# Antibody variants against a halobacterial output domain

Target, a halobacterial output domain-containing protein from Natronoarchaeum: MSSTALSDESARTVAEKVVDAISDAEGEAATELTPPLYDAIDPEALDAVTESMNSEGTIAFEYCGHEVRVDGDGEISIDG

Starting antibody Fv, numbered sequentially along each chain: VH: QVQLVQSGAEVKKPGSSVKVSCKASGYTFTSSYINWVRQAPGQGLEWMGRVNPYNGKTDYAEKFKKRVTITADKSTSTAYMELSSLRSEDTAVYYCARNPVLGGYFDYWGQGTLVTVSS VL: EIVLTQSPDFQSVTPKEKVTITCSANSAISYLYWYQQKPDQSPKLWVHGTSNLASGVPSRFSGSGSGTDFTLTINSLEAEDAATYYCHHPGGSSSTFGGGTKVEIK

Modelled complex:
């Protein structure tokens, strides 16, 4: 394991995907995002809820000035 | 293997400063925070502050912010904590610990550095 | 500022009996973490996200709670569980620990 945010591709969680998506949208490293994800939302709860949802379920929240949507398949969309 | 290896024990006089190092290995140094936590003999854990090694930004506990300086050196993957104007009540074991981007939990800790302040 | 108050400060418990450690926050928090520390050792992450056991933690441990009241439970105390346990809330740019609960074998 080399990178904290993205280094284990075999087990990437929804919380990791959210941070990656926002990091890409902002053009900033994950450690530079303000606030860190765990200040804004419980990342372990986010993972647990999305894992328990059926594929039609969706969660939406704001993070770093973006609207984040996560569906039951773990797909992330930003602002749209 | 993630490792945090700290510098050795120090004996200091009141009024002086101490600088403890924490060398990280086994992960990308700039992709996690480094925290400093101290523990006086027989006492609990006390968070002092943290540094973001990517950009050097720090956050300090109010109790320490006038006396502590936390830094990170990307080229050596080493964080430092300097505590000035030492008093006898600063006698403690000082730990570095990392928290990953996705959680505020301290998943890896250094071995601790005993700093003894005596007159 | 979040303040965590652990109770009790100290417990001496007969082997195989249940241990309950509480951590109360001065205002509502969504989650917290637990650490185990044995004498002369660094703390170890024990529970994260309120109820998720860290790798290698025996299933006799469980964490629970919400709002202001959280617990760490050992359902059948073993000798190797004698340690001090700390709760922890990351608090964004400021972390805080409870005062610790020392557990000993009676």
């Amino acid at each position: 394991m080399s990178s904290t945010a993205l280094s284990d591709e075999s087990a990437r969680t929804v919380a990791e995907k959210v941070v990656d998506a926002i990091s890409d949208a902002e053009g900033e490293a994950a450690t530079e995002l303000t606030p860190p994800l765990y200040d804004a939302i419980d990342p372990e709860a986010l993972d647990a809820v999305t894992e328990s949802m059926n594929s039609e379920g969706t969660i939406a929240f704001e993070y770093c000035g973006h609207e984040v949507r996560v569906d039951g398949d773990g797909e992330i969309s930003i602002d749209g | 293997q993630v490792q945090l290896v700290q510098s050795g024990a120090e004996v200091k006089k009141p009024g002086s400063s101490v600088k403890v190092s924490c060398k990280a290995s086994g992960y990308t140094f700039t992709s996690s925070y480094i925290n400093w936590v101290r523990q006086a003999p027989g006492q609990g854990l006390e968070w002092m502050g943290r540094v973001n090694p990517y950009n050097g930004k720090t956050d300090y506990a109010e109790k320490f912010k006038k006396r502590v300086t936390i830094t990170a050196d990307k080229s050596t993957s080493t964080a430092y904590m300097e505590l000035s104007s030492l008093r006898s009540e600063d006698t403690a074991v000082y730990y570095c610990a990392r928290n990953p981007v996705l959680g505020g939990y301290f998943d890896y800790w250094g071995q601790g550095t005993l700093v003894t302040v005596s007159s | 500022e979040i303040v965590l108050t652990q109770s009790p400060d100290f417990q001496s418990v007969t082997p195989k009996e249940k241990v309950t450690i509480t951590c109360s926050a001065n205002s509502a928090i969504s989650y917290l973490y637990w650490y185990q520390q044995k004498p002369d050792q660094s703390p170890k992450l024990w529970v994260h996200g309120t109820s998720n056991l860290a790798s290698g933690v025996p299933s006799r441990f469980s964490g629970s709670g919400s709002g202001t009241d959280f617990t760490l439970t050992i359902n059948s105390l073993e000798a190797e569980d004698a340690a001090t346990y700390y709760c922890h809330h990351p608090g964004g740019s400021s972390s805080t620990f409870g005062g610790g609960t020392k557990v000993e074998i009676k």

The site covered target residues T13 to V19, A29 to E32, and P36 to D47. Largely helical and acidic, it also offered the aromatic Y38 and small nonpolar side chains. All structures were modelled, and every effect on binding was judged by computation, with nothing measured.

## CDR-L1 and the heavy-chain loops

Light-chain Y31->L gave much higher predicted affinity than the starting design. The tyrosine had hydrogen-bonded to the backbone of target Y38 and rested against D42, whereas leucine packed against both. Although heavy-chain T30 lost its backbone bond to target T31, the variant became the current lead, suggesting that compact nonpolar packing suited this spot.

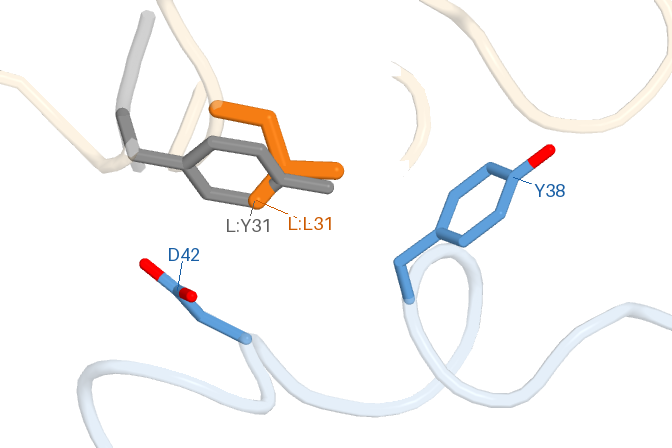
Light-chain Y31->L beside target Y38 and D42, with the old side chain gray, the new one orange and target residues blue. Here and below, any dashes link polar atoms that lie close in one sampled model; some don't hold up in repeat predictions, and the text doesn't count them.

The predicted effect of heavy-chain Y33->F + L102->I was positive. In CDR-H1, phenylalanine stayed against target T31 but lacked the hydroxyl that had bonded to its backbone. In CDR-H3, isoleucine kept target A15 and E16 and let go of V19. Heavy-chain N55 gained a hydrogen bond to target E32. Both changes were carried forward, their separate contributions unknown.

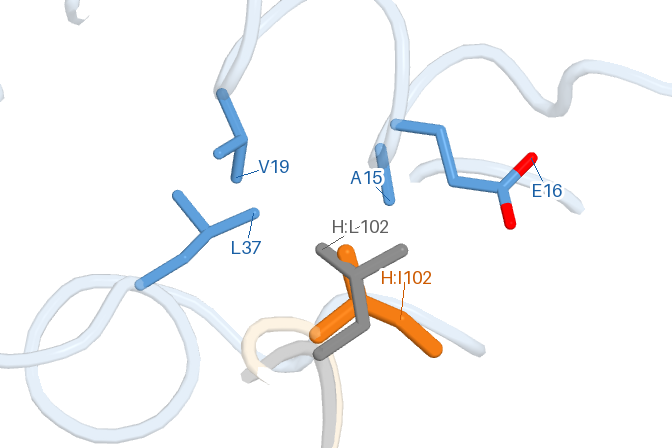
Heavy-chain L102->I with target A15, E16, V19 and L37.

Heavy-chain Y105->S lowered predicted affinity sharply and was dropped. This CDR-H3 tyrosine had only grazed target E44, yet with serine the antibody could not be placed reliably. So faint a contact did not explain the loss; the ring may have supported the loop.

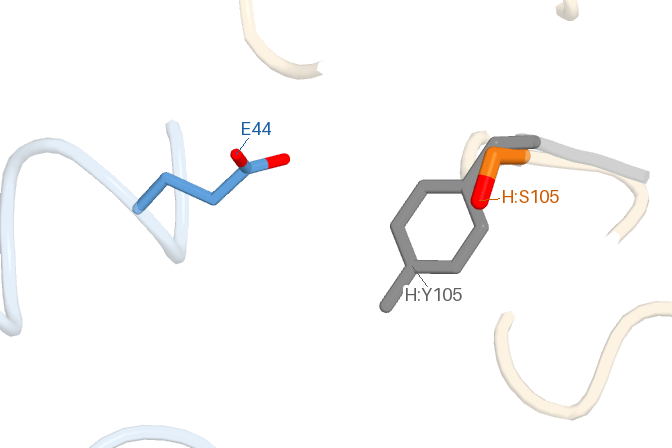
Heavy-chain Y105->S near target E44, overlaid on the earlier design's pose.

For heavy-chain Y54->F + N55->W, the predicted effect was strongly negative. In the current lead's CDR-H2, Y54 lay against target A29 and E32, and N55 hydrogen-bonded to E32. The variant had no dependable binding geometry and was discarded. Losing polar groups beside a carboxylate, or adding tryptophan's bulk, could have been responsible.

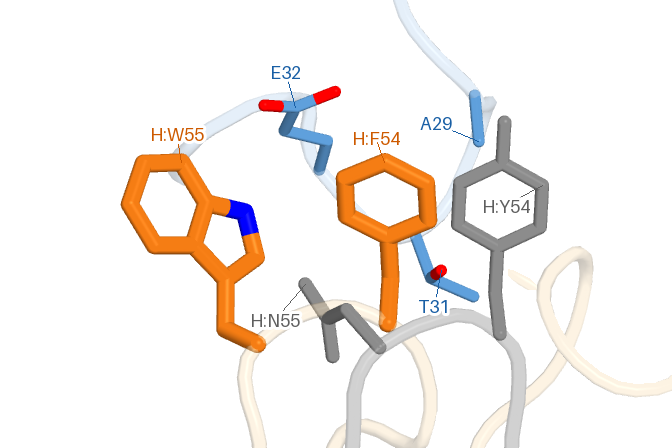
Heavy-chain Y54->F + N55->W near target A29, T31 and E32.

Predicted affinity was far lower with heavy-chain V101->N, so valine stayed. It had packed from CDR-H3 against target A30 and T31, while asparagine left the complex poorly defined. A polar amide was probably a poor match for those methyl groups.

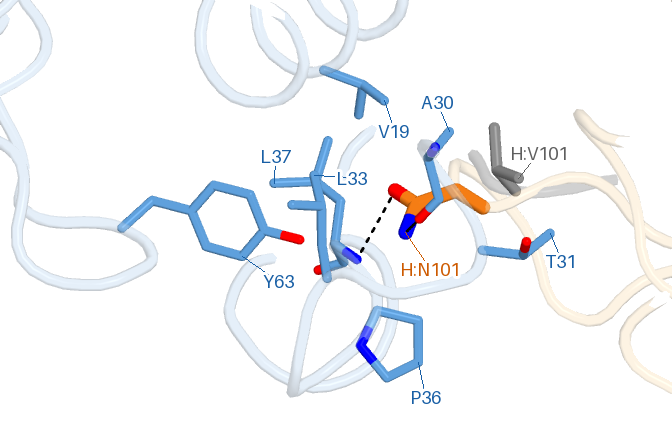
Heavy-chain V101->N among target V19, A30, T31 and L37.

## Around target Y38 and the flanking helices

Heavy-chain N99->Q + light-chain S30->N + light-chain G91->E raised predicted affinity and became the current lead. Glutamine preserved the CDR-H3 hydrogen bond to target Y38. In CDR-L1, serine had merely brushed target D42, but asparagine bonded to the Y38 backbone. CDR-L3 position 91 remained marginal to target D39.

Elsewhere, light-chain G92 added a backbone bond to target Y38, light-chain L31 slipped off that residue, and heavy-chain I102 reached target V19 and P43. Extra hydrogen bonding around Y38 may have helped, though no change was isolated.

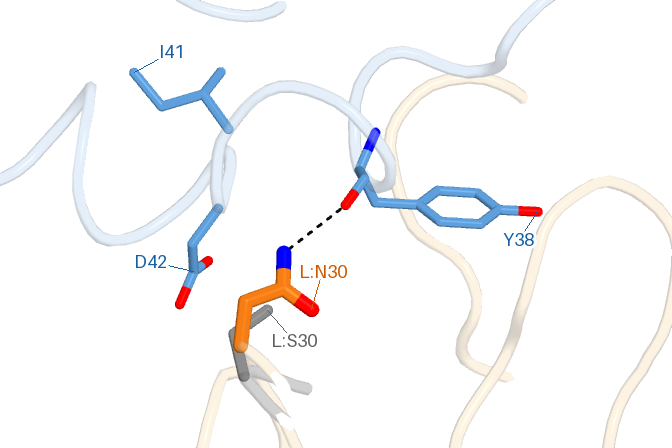
Light-chain S30->N beside target Y38, I41 and D42.

Heavy-chain I102->L + light-chain I29->V left predicted affinity essentially unchanged. Leucine covered target A15, E16 and V19 as isoleucine had, but missed P43. CDR-L1 position 29 made no lasting target contact in either form. The current lead stood.

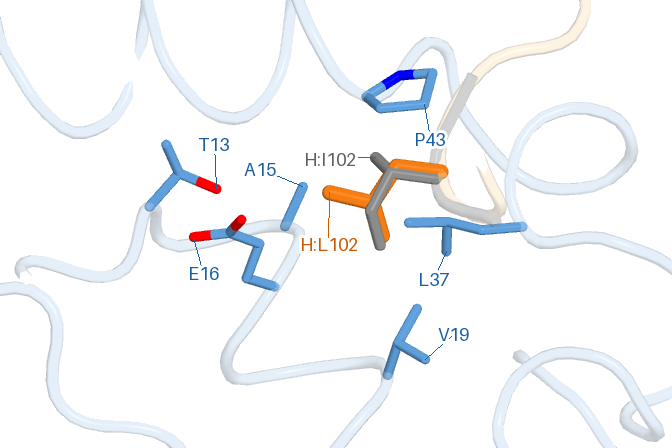
Heavy-chain I102->L with target A15, E16, V19 and P43.

Heavy-chain P100->S + G103->Y + light-chain N30->K had a positive predicted effect, and all three were kept. Where glycine had just skimmed target Y38, tyrosine packed against A15, P43, E44 and D47 and hydrogen-bonded to T13 and D47. Serine came faintly within reach of target Y38, which proline had not steadily touched. Lysine gave up asparagine's bond to the Y38 backbone and only brushed target A40 and D42.

Heavy-chain R50 and light-chain L31 re-engaged target Y38, while heavy-chain I102 left P43. The tyrosine, bridging separate stretches of the target, was a plausible contributor, but the gain belonged to the combination.

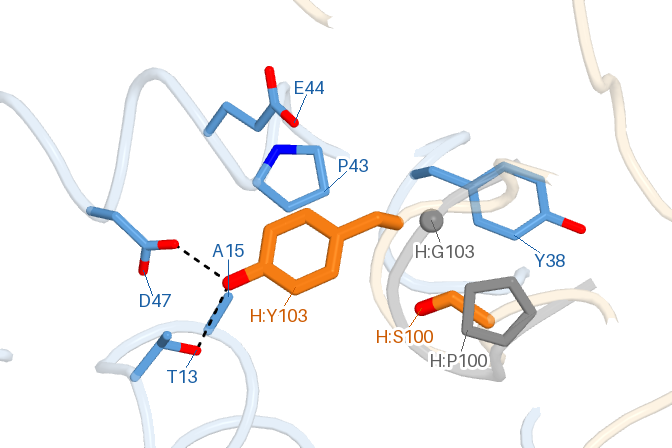
Heavy-chain G103->Y + P100->S with target T13, A15, Y38, P43, E44 and D47.

## CDR-H1, CDR-H3 and CDR-L1

With heavy-chain F33->A + S100->D, predicted affinity was lower, and neither change was retained. Alanine lost the ring's packing against target T31, while aspartate, like serine, hardly met target Y38. Either the lost packing or the added negative charge near an acidic surface could have mattered.

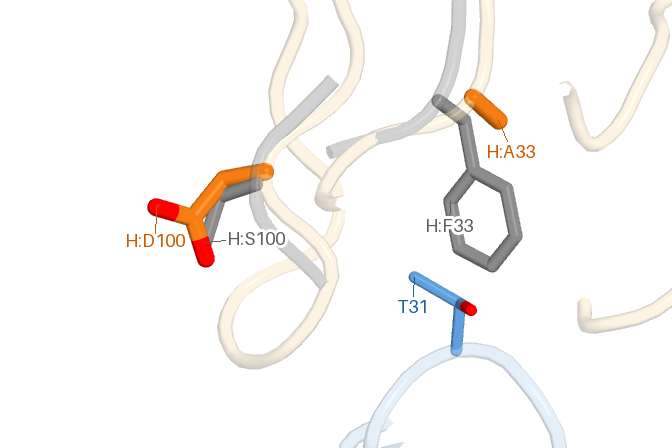
Heavy-chain F33->A + S100->D, shown with target T31.

The predicted effect of light-chain Y33->P was about neutral. The CDR-L1 tyrosine's faint contact with target E44 disappeared, light-chain K30 settled against target I41, and heavy-chain R50 lost its bond to target Y38. The position seemed to contribute little directly, and the current lead kept tyrosine.

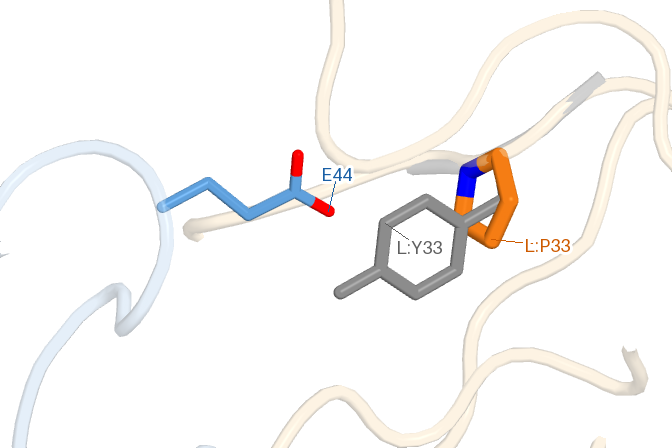
Light-chain Y33->P near target E44.

Heavy-chain I102->G + Y105->E had a negative predicted effect and was set aside. Glycine traded packing on target A15, E16 and V19 for a bond between its backbone and that of Y38. Glutamate bonded to target S3 but put a like charge close to E44, which tyrosine had only grazed. Heavy-chain R50 and light-chain L31 both lost target Y38, though L31 gained P43. The new bonds apparently did not offset the lost contacts and possible repulsion.

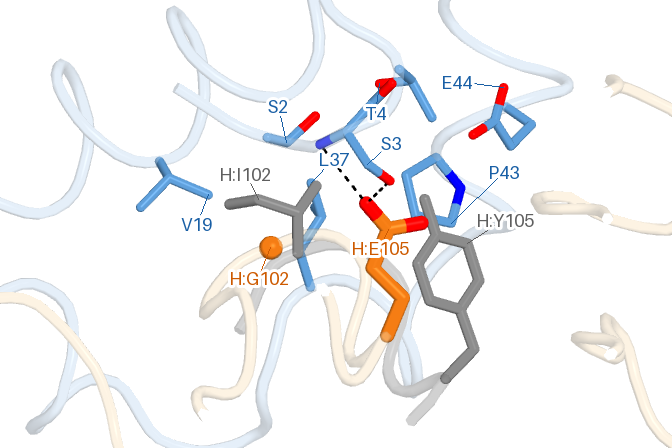
Heavy-chain I102->G + Y105->E with target S3, V19, L37, P43 and E44.

Made alone, heavy-chain I102->L gave lower predicted affinity, so isoleucine remained. Both isomers packed on target A15, E16 and V19, but heavy-chain R50 lost its bond to target Y38. That loss had also accompanied the neutral light-chain Y33->P, so the contacts offered no full explanation. Since leucine had been tolerated in an earlier paired variant, the preference may have depended on its surroundings.

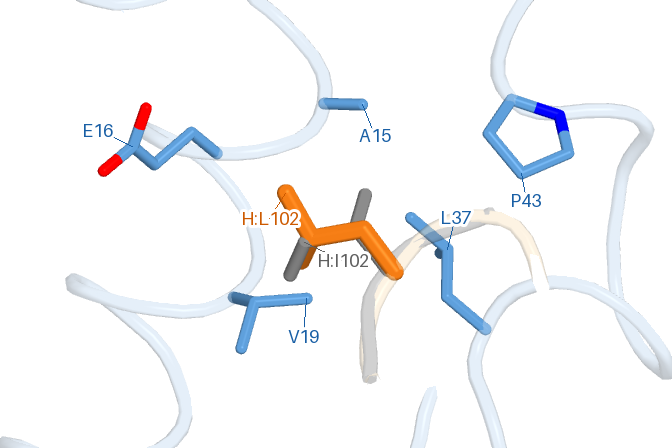
Heavy-chain I102->L beside target A15, E16, V19, L37 and P43.

## CDR-H3, CDR-L3 and the loops facing target T31

Predicted affinity fell with heavy-chain Y103->W + light-chain G92->A, and the pair was dropped. Tryptophan packed broadly on target T13, A15, E16, P43 and E44 but lacked tyrosine's hydrogen bonds to T13 and D47. Alanine kept glycine's backbone bond to target D39 and packed there, but lost the bond to Y38.

New backbone bonds linked heavy-chain V101 to target L37, and heavy-chain I102 and light-chain E91 to Y38. Meanwhile, heavy-chain F33 and N55 lost target T31 and E32, respectively. The missing hydroxyl was one possible cause within this wider rearrangement.

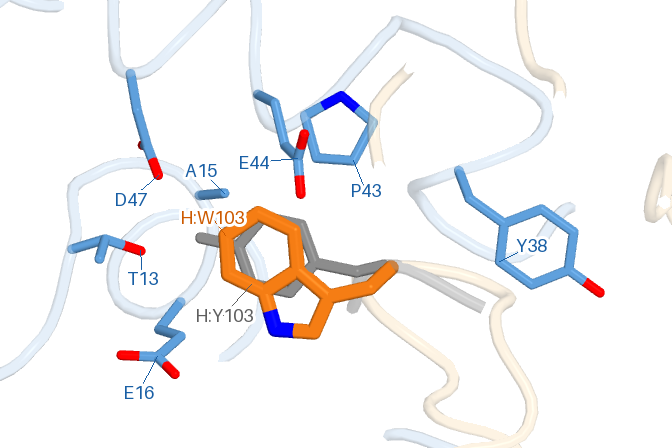
Heavy-chain Y103->W with target T13, A15, E16, P43, E44 and D47.

Heavy-chain S32->Y + Y103->K + light-chain P90->F produced much lower predicted affinity and was not pursued. Lysine formed salt bridges with target E44 and D47 and packed on P43 and E44, but abandoned T13 and A15. CDR-H1 position 32 stayed peripheral, now brushing target L6 as well as T31. Phenylalanine lay against target Y38 as proline had.

Heavy-chain N52 gained packing on target T31, but heavy-chain V101 lost A30, and light-chain N52 and G92 lost their bonds to E44 and Y38, respectively. Charge pairing did not rescue this combination, whose new rings may also have disturbed the fit.

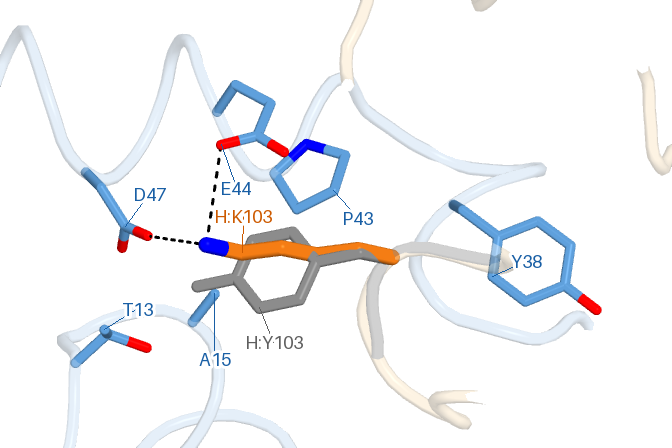
Heavy-chain Y103->K with target T13, A15, P43, E44 and D47.

For heavy-chain S31->P + N55->Y + light-chain P90->S, the predicted effect was negative. Proline packed on target A30, where serine had only skimmed T31. Tyrosine replaced the hydrogen bond to target E32 with packing, while heavy-chain Y54 lost that residue and heavy-chain N52 bonded to it. Light-chain S90 still met target Y38. Moving prolines may have altered the loops, but the contacts singled out no cause, and the current lead held.

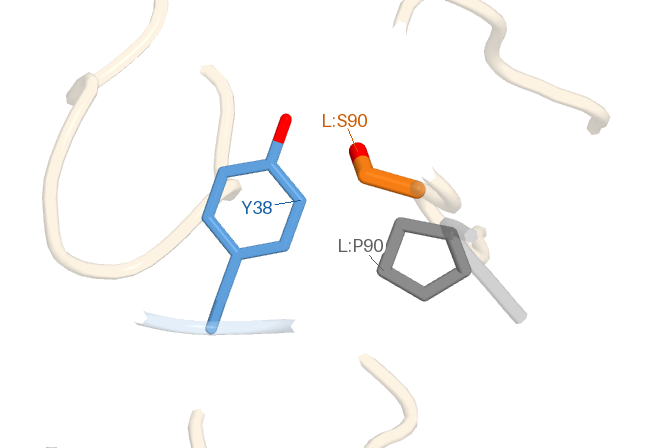
Light-chain P90->S beside target Y38.

## The resulting interface

The best design carried heavy-chain Y33->F + N99->Q + P100->S + L102->I + G103->Y and light-chain S30->K + Y31->L + G91->E. Its interface was confidently modelled, and its predicted affinity was far higher than at the start.

Final sequence: VH: QVQLVQSGAEVKKPGSSVKVSCKASGYTFTSSFINWVRQAPGQGLEWMGRVNPYNGKTDYAEKFKKRVTITADKSTSTAYMELSSLRSEDTAVYYCARQSVIYGYFDYWGQGTLVTVSS VL: EIVLTQSPDFQSVTPKEKVTITCSANSAIKLLYWYQQKPDQSPKLWVHGTSNLASGVPSRFSGSGSGTDFTLTINSLEAEDAATYYCHHPEGSSSTFGGGTKVEIK

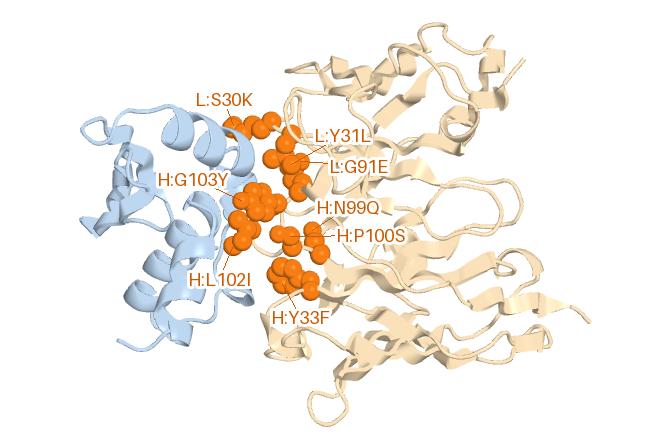
The whole final complex, with the target pale blue, the antibody pale orange and side chains differing from the start as orange spheres.

The predictions favored surrounding target Y38 with compact nonpolar packing from light-chain L31 and P90, and hydrogen bonds from heavy-chain R50 and Q99 and the light-chain G92 backbone. In CDR-H3, they favored branched nonpolar residues, V101 against target A30 and T31 and I102 against A15, E16 and V19, followed by Y103, with a ring and hydroxyl spanning target T13 to D47.

Target T31 was served by the heavy-chain F33 ring and polar N52, and A29 by heavy-chain Y54. The acidic residues took hydrogen-bonding partners: heavy-chain N55 for target E32, and light-chain framework H48 and CDR-L2 N52 for E44.

The clearest single changes to avoid were heavy-chain V101->N and Y105->S, with a more context-dependent case against I102->L. On evidence from combinations only, the predictions also disfavored shrinking heavy-chain F33 or I102, replacing Y103, putting a large aromatic at 55, or adding acids at 100 or 105.